The target is a bacterial protein containing a DUF5615 domain, and the sequence used here may be just one domain of it: MIKFLADENFNNQIVRGILRQNPDIDLVRVQDVNLSGFDDPTVLDWAAKQERIVLTHDVATMITFAYQRIQVGLSMPGLFEVSRRVPVGLAIEEIILIAECSLEGEWEGQVRFLPLR

The site consists mostly of polar loops, flanked by residues from helices and a strand. The binder is an antibody Fv, numbered sequentially along each chain, and it starts as: VH: EVQLQESGPSLVKPSQTLSLTCSVTGDTSSLNQLSWIRKFPGNKLEYMGYINVLGSTYYHPSLKSRISITRDTSKNQYYLQLNSVTTEDTATYYCASYIGSVWGAGTTVTVSS VL: DIVLTQSPATLSVTPGDSVSLSCRASQSVNNNLHWYQQKSHESPRLLIKYIDELESGIPSRFSGSGSGTDFTLSINSVETEDFGMYFCQQSTDKPYTFGGGTKLEIK

Predicted structure:
Amino acid sequence: MIKFLADENFNNQIVRGILRQNPDIDLVRVQDVNLSGFDDPTVLDWAAKQERIVLTHDVATMITFAYQRIQVGLSMPGLFEVSRRVPVGLAIEEIILIAECSLEGEWEGQVRFLPLR
Amino acid sequence: EVQLQESGPSLVKPSQTLSLTCSVTGDTSSLNQLSWIRKFPGNKLEYMGYINVLGSTYYHPSLKSRISITRDTSKNQYYLQLNSVTTEDTATYYCASYIGSVWGAGTTVTVSS
Amino acid sequence: DIVLTQSPATLSVTPGDSVSLSCRASQSVNNNLHWYQQKSHESPRLLIKYIDELESGIPSRFSGSGSGTDFTLSINSVETEDFGMYFCQQSTDKPYTFGGGTKLEIK
């Protein structure tokens, strides 16, 4: 099953809703793994080494650094951006579907915006 | 657990440099970032800046021209320098972890002629 | 800069009362809103992190709530040790900022 790292600013209601509906999903938060206060490149490097897909609301710096990793040939297991305008219930449903239906490595090098079309 | 303790002068003259040390003891493995925060007379708190475990710094824009935050990892010490102080820099200075789970005891610095 | 406005400035209560302290942000702070207590002659102490997560060792009579720009620290059945200053802090946008504080004092 694919694994996630939620960015420090990622909405806690989404995280709690995911784990409530499927407690087997491996999702940790930046603040849960002692990464609070680190810059985006460090968070992305940790996520890559842990084979975790990053969940974020940030359309600017996090995505920019994710593309920079790809550009230089570094591993980037995936990044999903969720707009703050996406309803919490829809975000939960989409992330659970991705977790349950994706193959390992499917999202390598991809930056995607949720919900998927 | 980690403990933090500030040390330095309690009185500094205007135009001089304020230099403070934060000494760190205990288990430092969770100290990703060391922040300097000051409390002015009247209970106003200001976040001055930080240095993280990788040596990256952040400074409050209003202080950027006169502040320096550094560290000596071999001594487990962190340093605050604030140049060209005025009476408005009179405050209690704290070092703290990110999200303030650990704070030093604080050191009160008066800037006076 | 994100301005955090705390109200009331002073709250006078009798031990045993339940109280709510308000913190309002000038723009959304998402999750990154934290609450501190500072008693006379002591350093600040973290009570609540990330809106509603109780810090280890903090009594369960403390709780946090809110979203977006409006946040509340609640103390159920205030004890004599709870009197002091309370500050909210945001770490969403730099510069990180604190509220002006609420003084909780004995009636």
């Amino acid at each position: 099953m694919i694994k996630f790292l939620a960015d420090e600013n990622f909405n806690n209601q989404i995280v709690r809703g995911i784990l409530r509906q499927n407690p087997d999903i491996d999702l940790v938060r930046v603040q849960d793994v002692n990464l609070s206060g680190f810059d985006d490149p460090t968070v992305l490097d940790w996520a890559a080494k842990q084979e975790r897909i990053v969940l974020t609301h940030d359309v600017a710096t996090m995505i920019t650094f994710a593309y920079q990793r790809i550009q230089v040939g570094l591993s980037m297991p995936g990044l999903f951006e969720v707009s703050r305008r996406v309803p919490v219930g829809l975000a939960i449903e989409e992330i659970i579907l991705i977790a349950e239906c994706s193959l390992e490595g499917e999202w390598e090098g991809q930056v995607r915006f949720l919900p998927l079309r | 657990e980690v403990q933090l303790q500030e040390s330095g002068p309690s009185l500094v003259k205007p135009s001089q440099t304020l230099s403070l040390t934060c000494s760190v003891t205990g288990d430092t493995s969770s100290l990703n970032q060391l922040s300097w925060i000051r409390k002015f007379p009247g209970n106003k708190l200001e976040y001055m800046g930080y240095i993280n475990v990788l040596g990256s710094t952040y400074y409050h824009p209003s202080l950027k021209s006169r502040i320096s935050i550094t560290r000596d990892t071999s001594k487990n010490q962190y340093y605050l320098q604030l140049n060209s102080v005025t009476t408005e820099d009179t405050a209690t200075y704290y070092c703290a972890s990110y999200i303030g789970s650990v704070w030093g005891a604080g050191t009160t610095v008066t800037v006076s002629s | 800069d994100i301005v955090l406005t705390q109200s009331p400035a002073t709250l006078s209560v009798t031990p045993g009362d339940s109280v709510s302290l308000s913190c309002r942000a000038s723009q959304s702070v998402n999750n990154n809103l934290h609450w501190y207590q500072q008693k006379s002659h002591e350093s600040p102490r973290l009570l609540i992190k990330y809106i509603d997560e109780l810090e280890s060792g903090i009594p369960s009579r403390f709780s946090g709530s809110g979203s977006g720009t409006d946040f509340t620290l609640s103390i159920n059945s205030v004890e004599t040790e709870d009197f002091g200053m309370y500050f909210c802090q945001q770490s969403t946008d730099k510069p990180y900022t604190f509220g002006g504080g609420t003084k909780l004092e004995i009636k």

At the outset, the light chain meets the target stretch from Glu8 to Asn12 and forms salt bridges with target Arg16 and Arg29, while the heavy chain covers the target loop from Asn34 to Phe38. All structures and outcomes here come from computational prediction, and none from measurement.

Round 1 tries heavy Ile99Ser/light Asn31Gln. The isoleucine, in CDR-H3, only grazes target Glu8, while the asparagine, in CDR-L1, hydrogen-bonds to the backbone of target Phe10 and Asn12 and to the Asn12 side chain. The modelled interaction gets stronger, and this becomes the running best. Ser99 makes no lasting contact, but light Gln31, one methylene longer, now reaches the backbone of target Glu8 as well. The heavy chain also resettles, giving up some bonding to target Asn34, while heavy Gln33 moves from the backbone of target Gly37 to that of Ser36. The glutamine's reach is a plausible cause of the gain, though the two replacements cannot be separated.

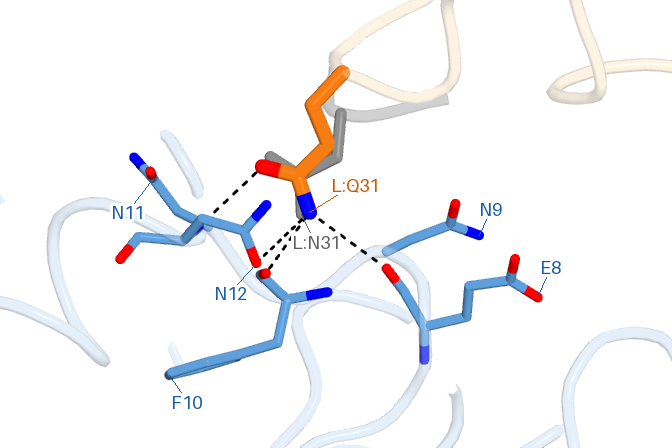
Light Asn31Gln beside target Glu8 through Asn12, with the old side chain in gray, the new one in orange and the target residues in blue. These views use one predicted model apiece and draw its polar contacts as dashes; the discussion ignores those that don't recur across predictions.

Round 2 makes light Asn30Tyr/Gln31Ser in CDR-L1. In the running best, Asn30 hydrogen-bonds to target Arg84, and Gln31 holds the target backbone as just described. The variant comes out far behind in the prediction and is dropped. It has no reliable pose from which to read contacts, but serine is probably too short to span that backbone.

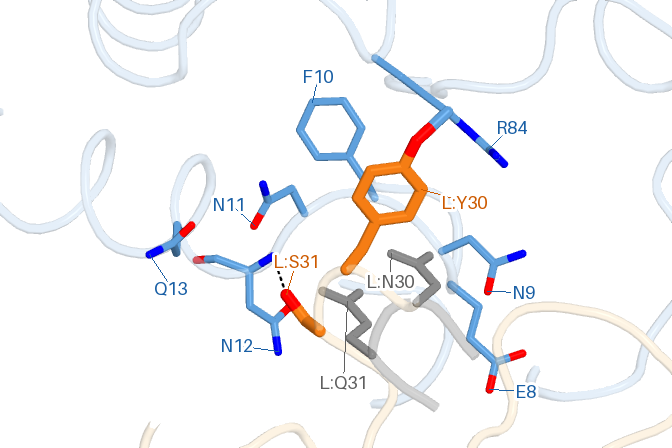
Light Asn30Tyr/Gln31Ser with target Glu8 through Gln13 and Arg84.

In round 3 the replacements are heavy Asn32His/light Asp52Lys. Heavy Asn32, in CDR-H1, bonds to the backbone of target Asn34 and rests against Asn34 and Phe38, and light Asp52, in CDR-L2, forms a salt bridge with target Arg16. The pair underperforms badly in silico, and the Fv cannot be placed with confidence. A lysine facing an arginine would turn attraction into repulsion, although the histidine may contribute too.

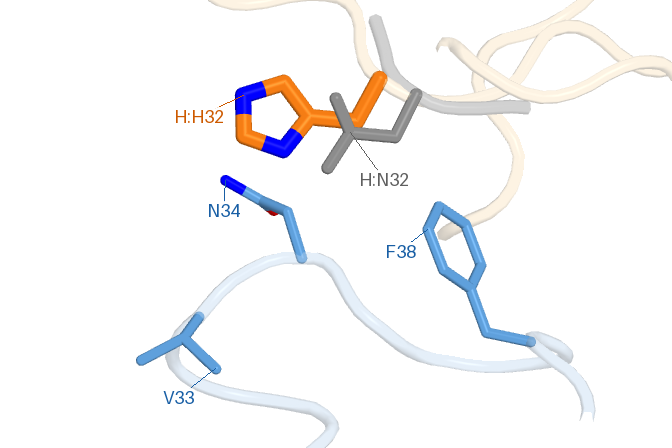
Heavy Asn32His next to target Val33, Asn34 and Phe38.

Round 4 combines heavy Gln33Arg/light Asn30Tyr. The glutamine, in CDR-H1, bonds to the backbone of target Ser36 and lies against Phe38, and the asparagine is the partner of target Arg84. The modelled interaction gets much weaker, with no dependable binding geometry. A long, charged arginine may fit poorly so close to the target loop.

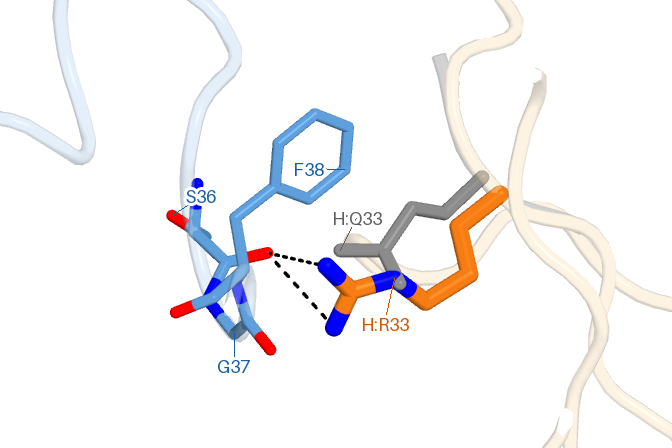
Heavy Gln33Arg with target Ser36, Gly37 and Phe38.

Two tyrosines change in round 5, heavy Tyr98Gly/light Tyr50Ser. Heavy Tyr98, in CDR-H3, lies over target Ser36 and Gly37. Light Tyr50, in CDR-L2, hydrogen-bonds to target Glu8 and presses against both it and target Gln31. In the prediction this design falls far behind, and its pose is uncertain. Removing two broad rings probably hollows out the interface, but the cost of each is unknown.

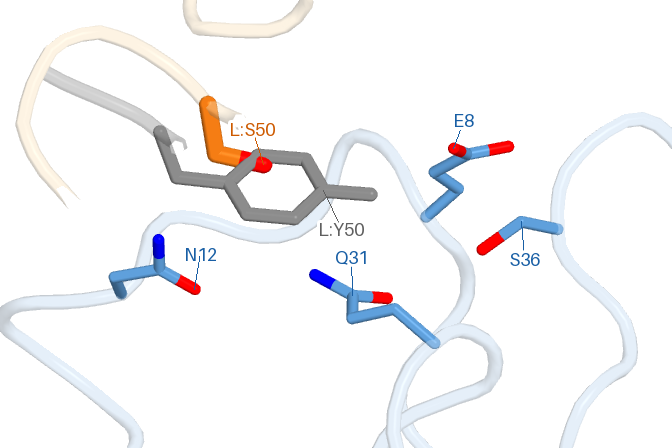
Light Tyr50Ser among target Glu8, Asn12, Gln31 and Ser36.

Round 6 tests heavy Tyr50Lys/light Tyr50Ile. The heavy tyrosine, in CDR-H2, bonds to the backbone of target Gly37, and the light one sits on target Glu8 and Gln31. The result underperforms the running best by a wide margin in silico, and no trustworthy pose emerges. Isoleucine offers neither a flat ring nor a hydroxyl for the target's carboxylate, and the lysine's charge may be a further burden.

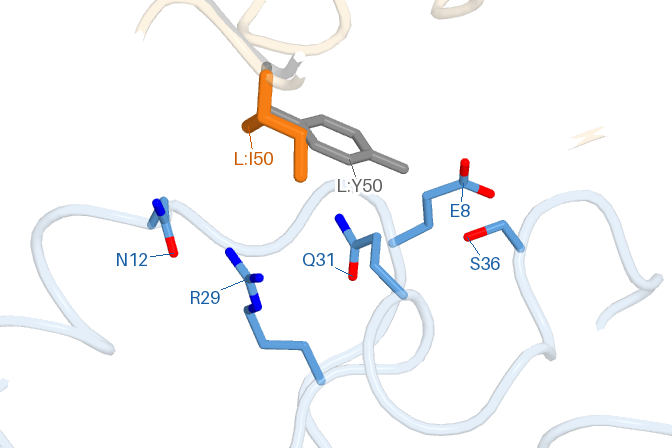
Light Tyr50Ile with target Glu8, Asn12, Arg29, Gln31 and Ser36.

Round 7 brings light Asn30Tyr/Ser91Arg. Asn30 has its hydrogen bond to target Arg84, whereas Ser91, in CDR-L3, has no consistent target contact. This variant outperforms in silico, and both replacements join the running best. Tyr30 now lies against Arg84, Arg91 just brushes target Glu8, and light Asn32 switches its hydrogen bond from target Asn9 to Glu8. An aromatic ring suits an arginine, and a positive charge near a glutamate may help, so either could be responsible. Since Tyr30 is accommodated here, suspicion for rounds 2 and 4 shifts toward the replacements that accompanied it.

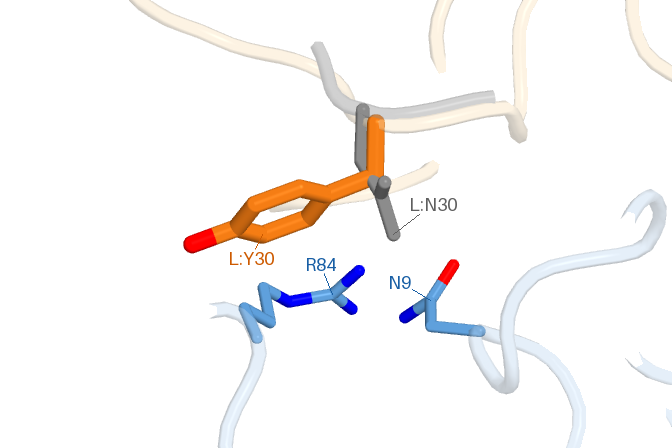
Light Asn30Tyr beside target Asn9 and Arg84.

Round 8 makes heavy Asn32Tyr/light Gln31Asn. Heavy Asn32 bonds to the backbone of target Asn34 and touches Phe38, while light Gln31 bonds to the backbone of target Glu8, Phe10 and Asn12 and to the Asn12 side chain. The modelled interaction gets weaker. The tyrosine rests on Asn34 and Phe38 without the hydrogen bond, and the asparagine keeps the Phe10 backbone and the Asn12 side chain but lets go of the Glu8 and Asn12 backbone. Lost backbone bonding at either position could account for the decline.

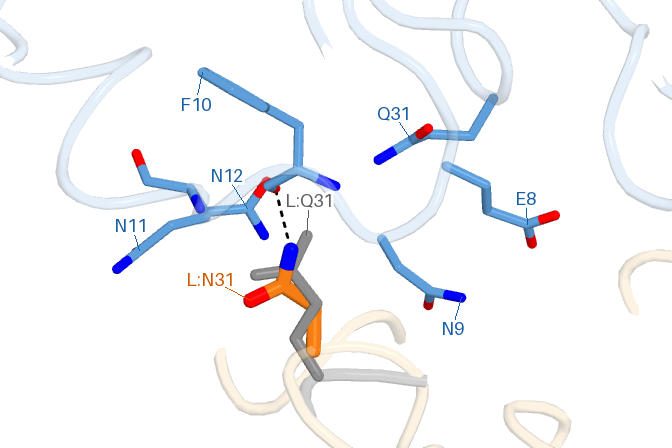
Light Gln31Asn with target Glu8 through Asn12 and target Gln31.

Round 9 changes neighbours in CDR-H1, heavy Asn32Gly/Gln33Trp. The old residues bond to the backbone of target Asn34 and Ser36, respectively, and both touch Phe38. The prediction puts the variant far behind and cannot settle on a pose. Glycine has no side chain to bond with, and tryptophan may be too bulky for the glutamine's place.

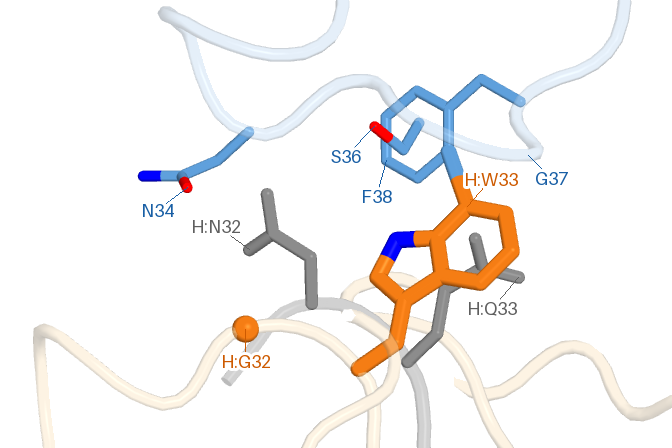
Heavy Asn32Gly/Gln33Trp with target Asn34, Ser36, Gly37 and Phe38.

For round 10 the pair is heavy Tyr50Phe/light Glu53Asp. Heavy Tyr50 by now only skims target Gly37, while light Glu53, in CDR-L2, hydrogen-bonds to target Asn12 and forms salt bridges with Arg16 and Arg29. The modelled interaction becomes much weaker. Phenylalanine still skims Gly37, and aspartate keeps the salt bridges but loses Asn12, presumably for lack of reach. So modest a change in contacts does not fully explain so large a drop.

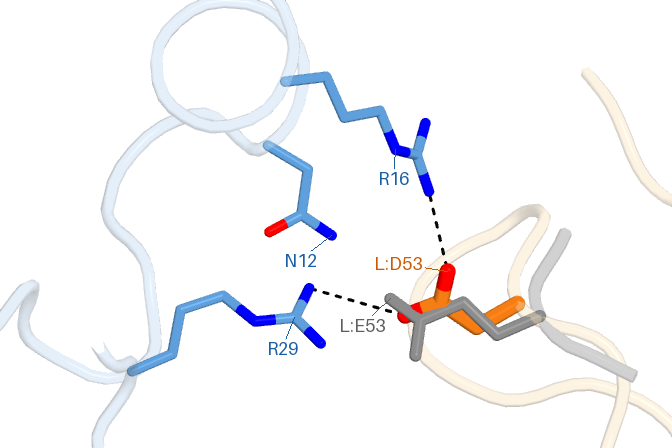
Light Glu53Asp facing target Asn12, Arg16 and Arg29.

Round 11 tries light Tyr30Asp/Asn32Gln, where the tyrosine lies against target Arg84 and the asparagine bonds to target Glu8. It comes out behind in the prediction. Asp30 forms a salt bridge with Arg84 and touches target Asn9, Gln32 keeps the bond to Glu8, and light Arg91 gains a salt bridge to that glutamate. However, light Gln31 loses the backbone of target Glu8 and Phe10, which suggests that new charge pairs do not make up for those bonds.

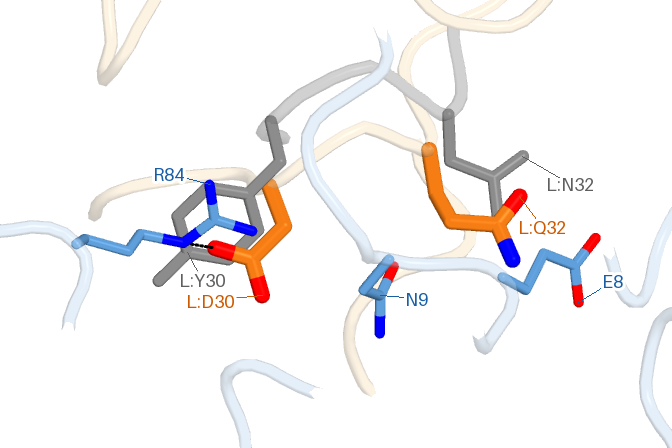
Light Tyr30Asp/Asn32Gln with target Glu8, Asn9 and Arg84.

In round 12, light Tyr30Gly/Tyr50Phe alters the ring on target Arg84 and the tyrosine that now hydrogen-bonds to both target Glu8 and Ser36. The design underperforms heavily in silico. Gly30 has no stable contact, and Phe50 still sits on target Glu8 and Gln31 but makes neither hydrogen bond. The hydroxyl probably matters, though its loss is confounded with that of the ring at light 30.

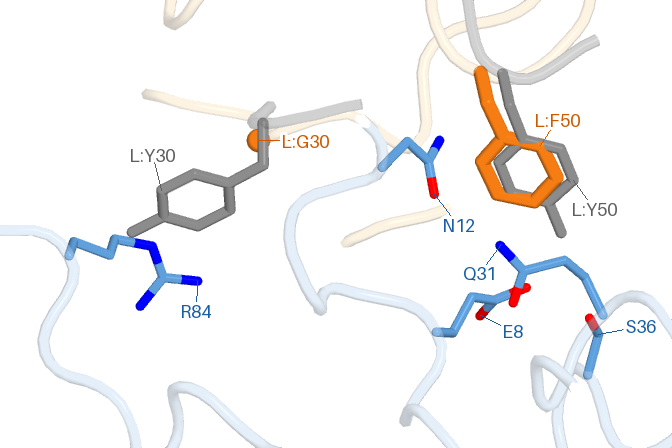
Light Tyr30Gly/Tyr50Phe with target Glu8, Asn12, Gln31, Ser36 and Arg84.

Round 13 introduces light Gln31Met/Asn32Leu, replacing the amides that bond to target Glu8, Phe10 and Asn12. The modelled interaction weakens. Met31 lies along target Asn9, Asn11 and Asn12, with a backbone hydrogen bond to Asn9, and Leu32 touches Glu8 and Asn9. Light Asp52 and Arg91 pick up polar contacts, but light Tyr50 loses target Ser36, and light Glu53 loses target Asn12 and Arg16. Nonpolar contact seems a poor substitute for amide hydrogen bonds on this loop.

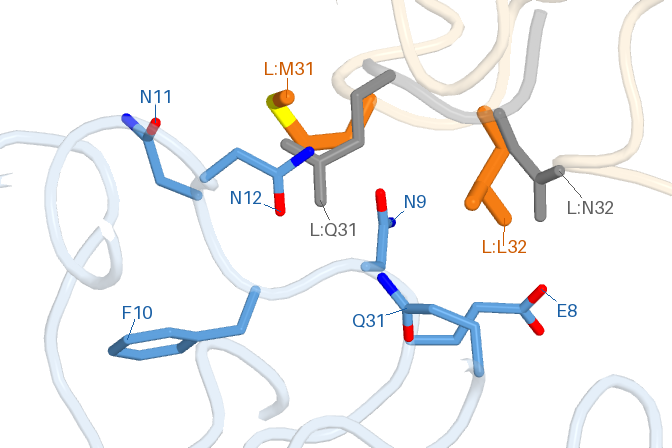
Light Gln31Met/Asn32Leu beside target Glu8 through Asn12 and target Gln31.

Round 14 pairs heavy Asn52Asp/light Gln31Asn. Heavy Asn52, in CDR-H2, rests on target Phe38, and light Gln31 spans the target backbone from Glu8 to Asn12. The variant trails the running best in the prediction. Heavy Asp52 makes no steady contact, and heavy Gln33 and Leu54 also leave Phe38, although CDR-H1 gains bonds to target Asn34. Light Asn31 holds only Asn12. A charge may be unwelcome beside the phenyl ring, and the shorter amide again appears to lack reach.

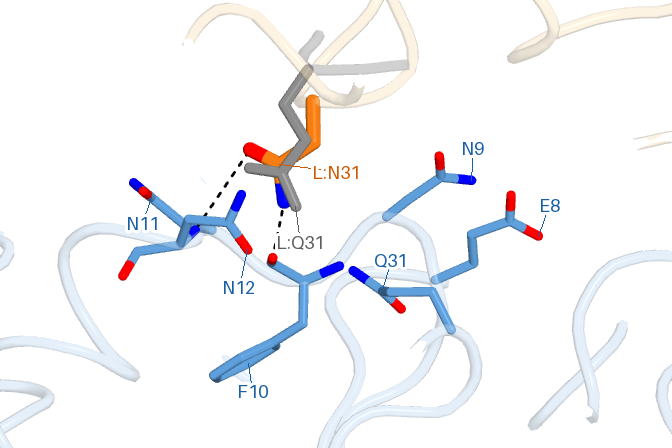
Light Gln31Asn alongside target Glu8 through Asn12 and target Gln31.

Round 15 makes light Asn32Phe/Tyr50Ile. Both old residues hydrogen-bond to target Glu8, and the tyrosine also bonds to target Ser36. This design comes out far behind in the prediction, without a credible pose. The likely trouble is that the glutamate is left facing hydrocarbon where it had hydrogen-bond donors.

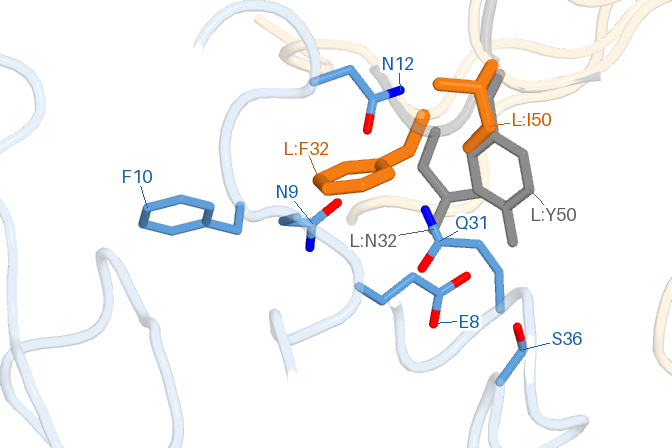
Light Asn32Phe/Tyr50Ile, laid onto the earlier design's pose, with target Glu8, Asn9, Phe10, Asn12, Gln31 and Ser36.

The best design overall is the one from round 7, carrying heavy Ile99Ser and light Asn30Tyr/Asn31Gln/Ser91Arg. It far outperforms the start in silico, and its interface is predicted with confidence. Its sequence is: VH: EVQLQESGPSLVKPSQTLSLTCSVTGDTSSLNQLSWIRKFPGNKLEYMGYINVLGSTYYHPSLKSRISITRDTSKNQYYLQLNSVTTEDTATYYCASYSGSVWGAGTTVTVSS VL: DIVLTQSPATLSVTPGDSVSLSCRASQSVYQNLHWYQQKSHESPRLLIKYIDELESGIPSRFSGSGSGTDFTLSINSVETEDFGMYFCQQRTDKPYTFGGGTKLEIK

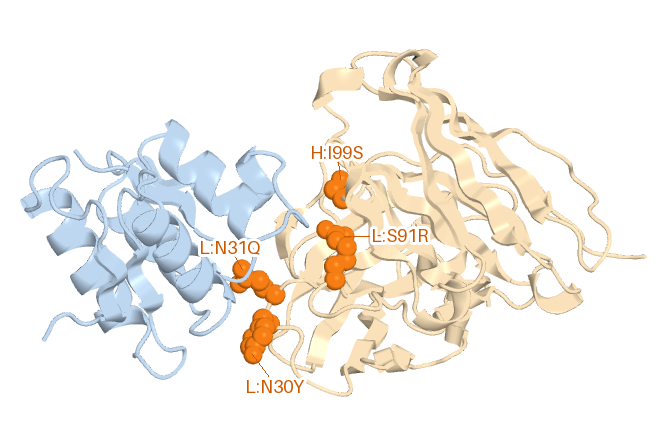
The whole final complex, with the target in pale blue, the binder in pale orange and the side chains that differ from the start as orange spheres.

Because replacements always came in pairs, what this target wants at any one position is an inference. On the light chain, the predictions favor hydrogen-bonding side chains of the proper length: glutamine at 31 for the backbone of target Glu8, Phe10 and Asn12, and asparagine at 32 and tyrosine at 50 for the Glu8 carboxylate. They also favor light Asp52 and Glu53 opposite target Arg16 and Arg29, with the glutamate reaching Asn12 too, and light Tyr30 on target Arg84 together with light Arg91 near Glu8. On the heavy chain, they favor amides at 32 and 33 for the backbone of target Asn34 and Ser36, uncharged residues at 52 to 54 around target Phe38, and tyrosine at 98 over target Ser36 and Gly37. They argue against shortening these side chains, trading their polar groups for hydrocarbon, crowding heavy 32 and 33, and putting positive charge opposite target Arg16 or negative charge beside target Phe38.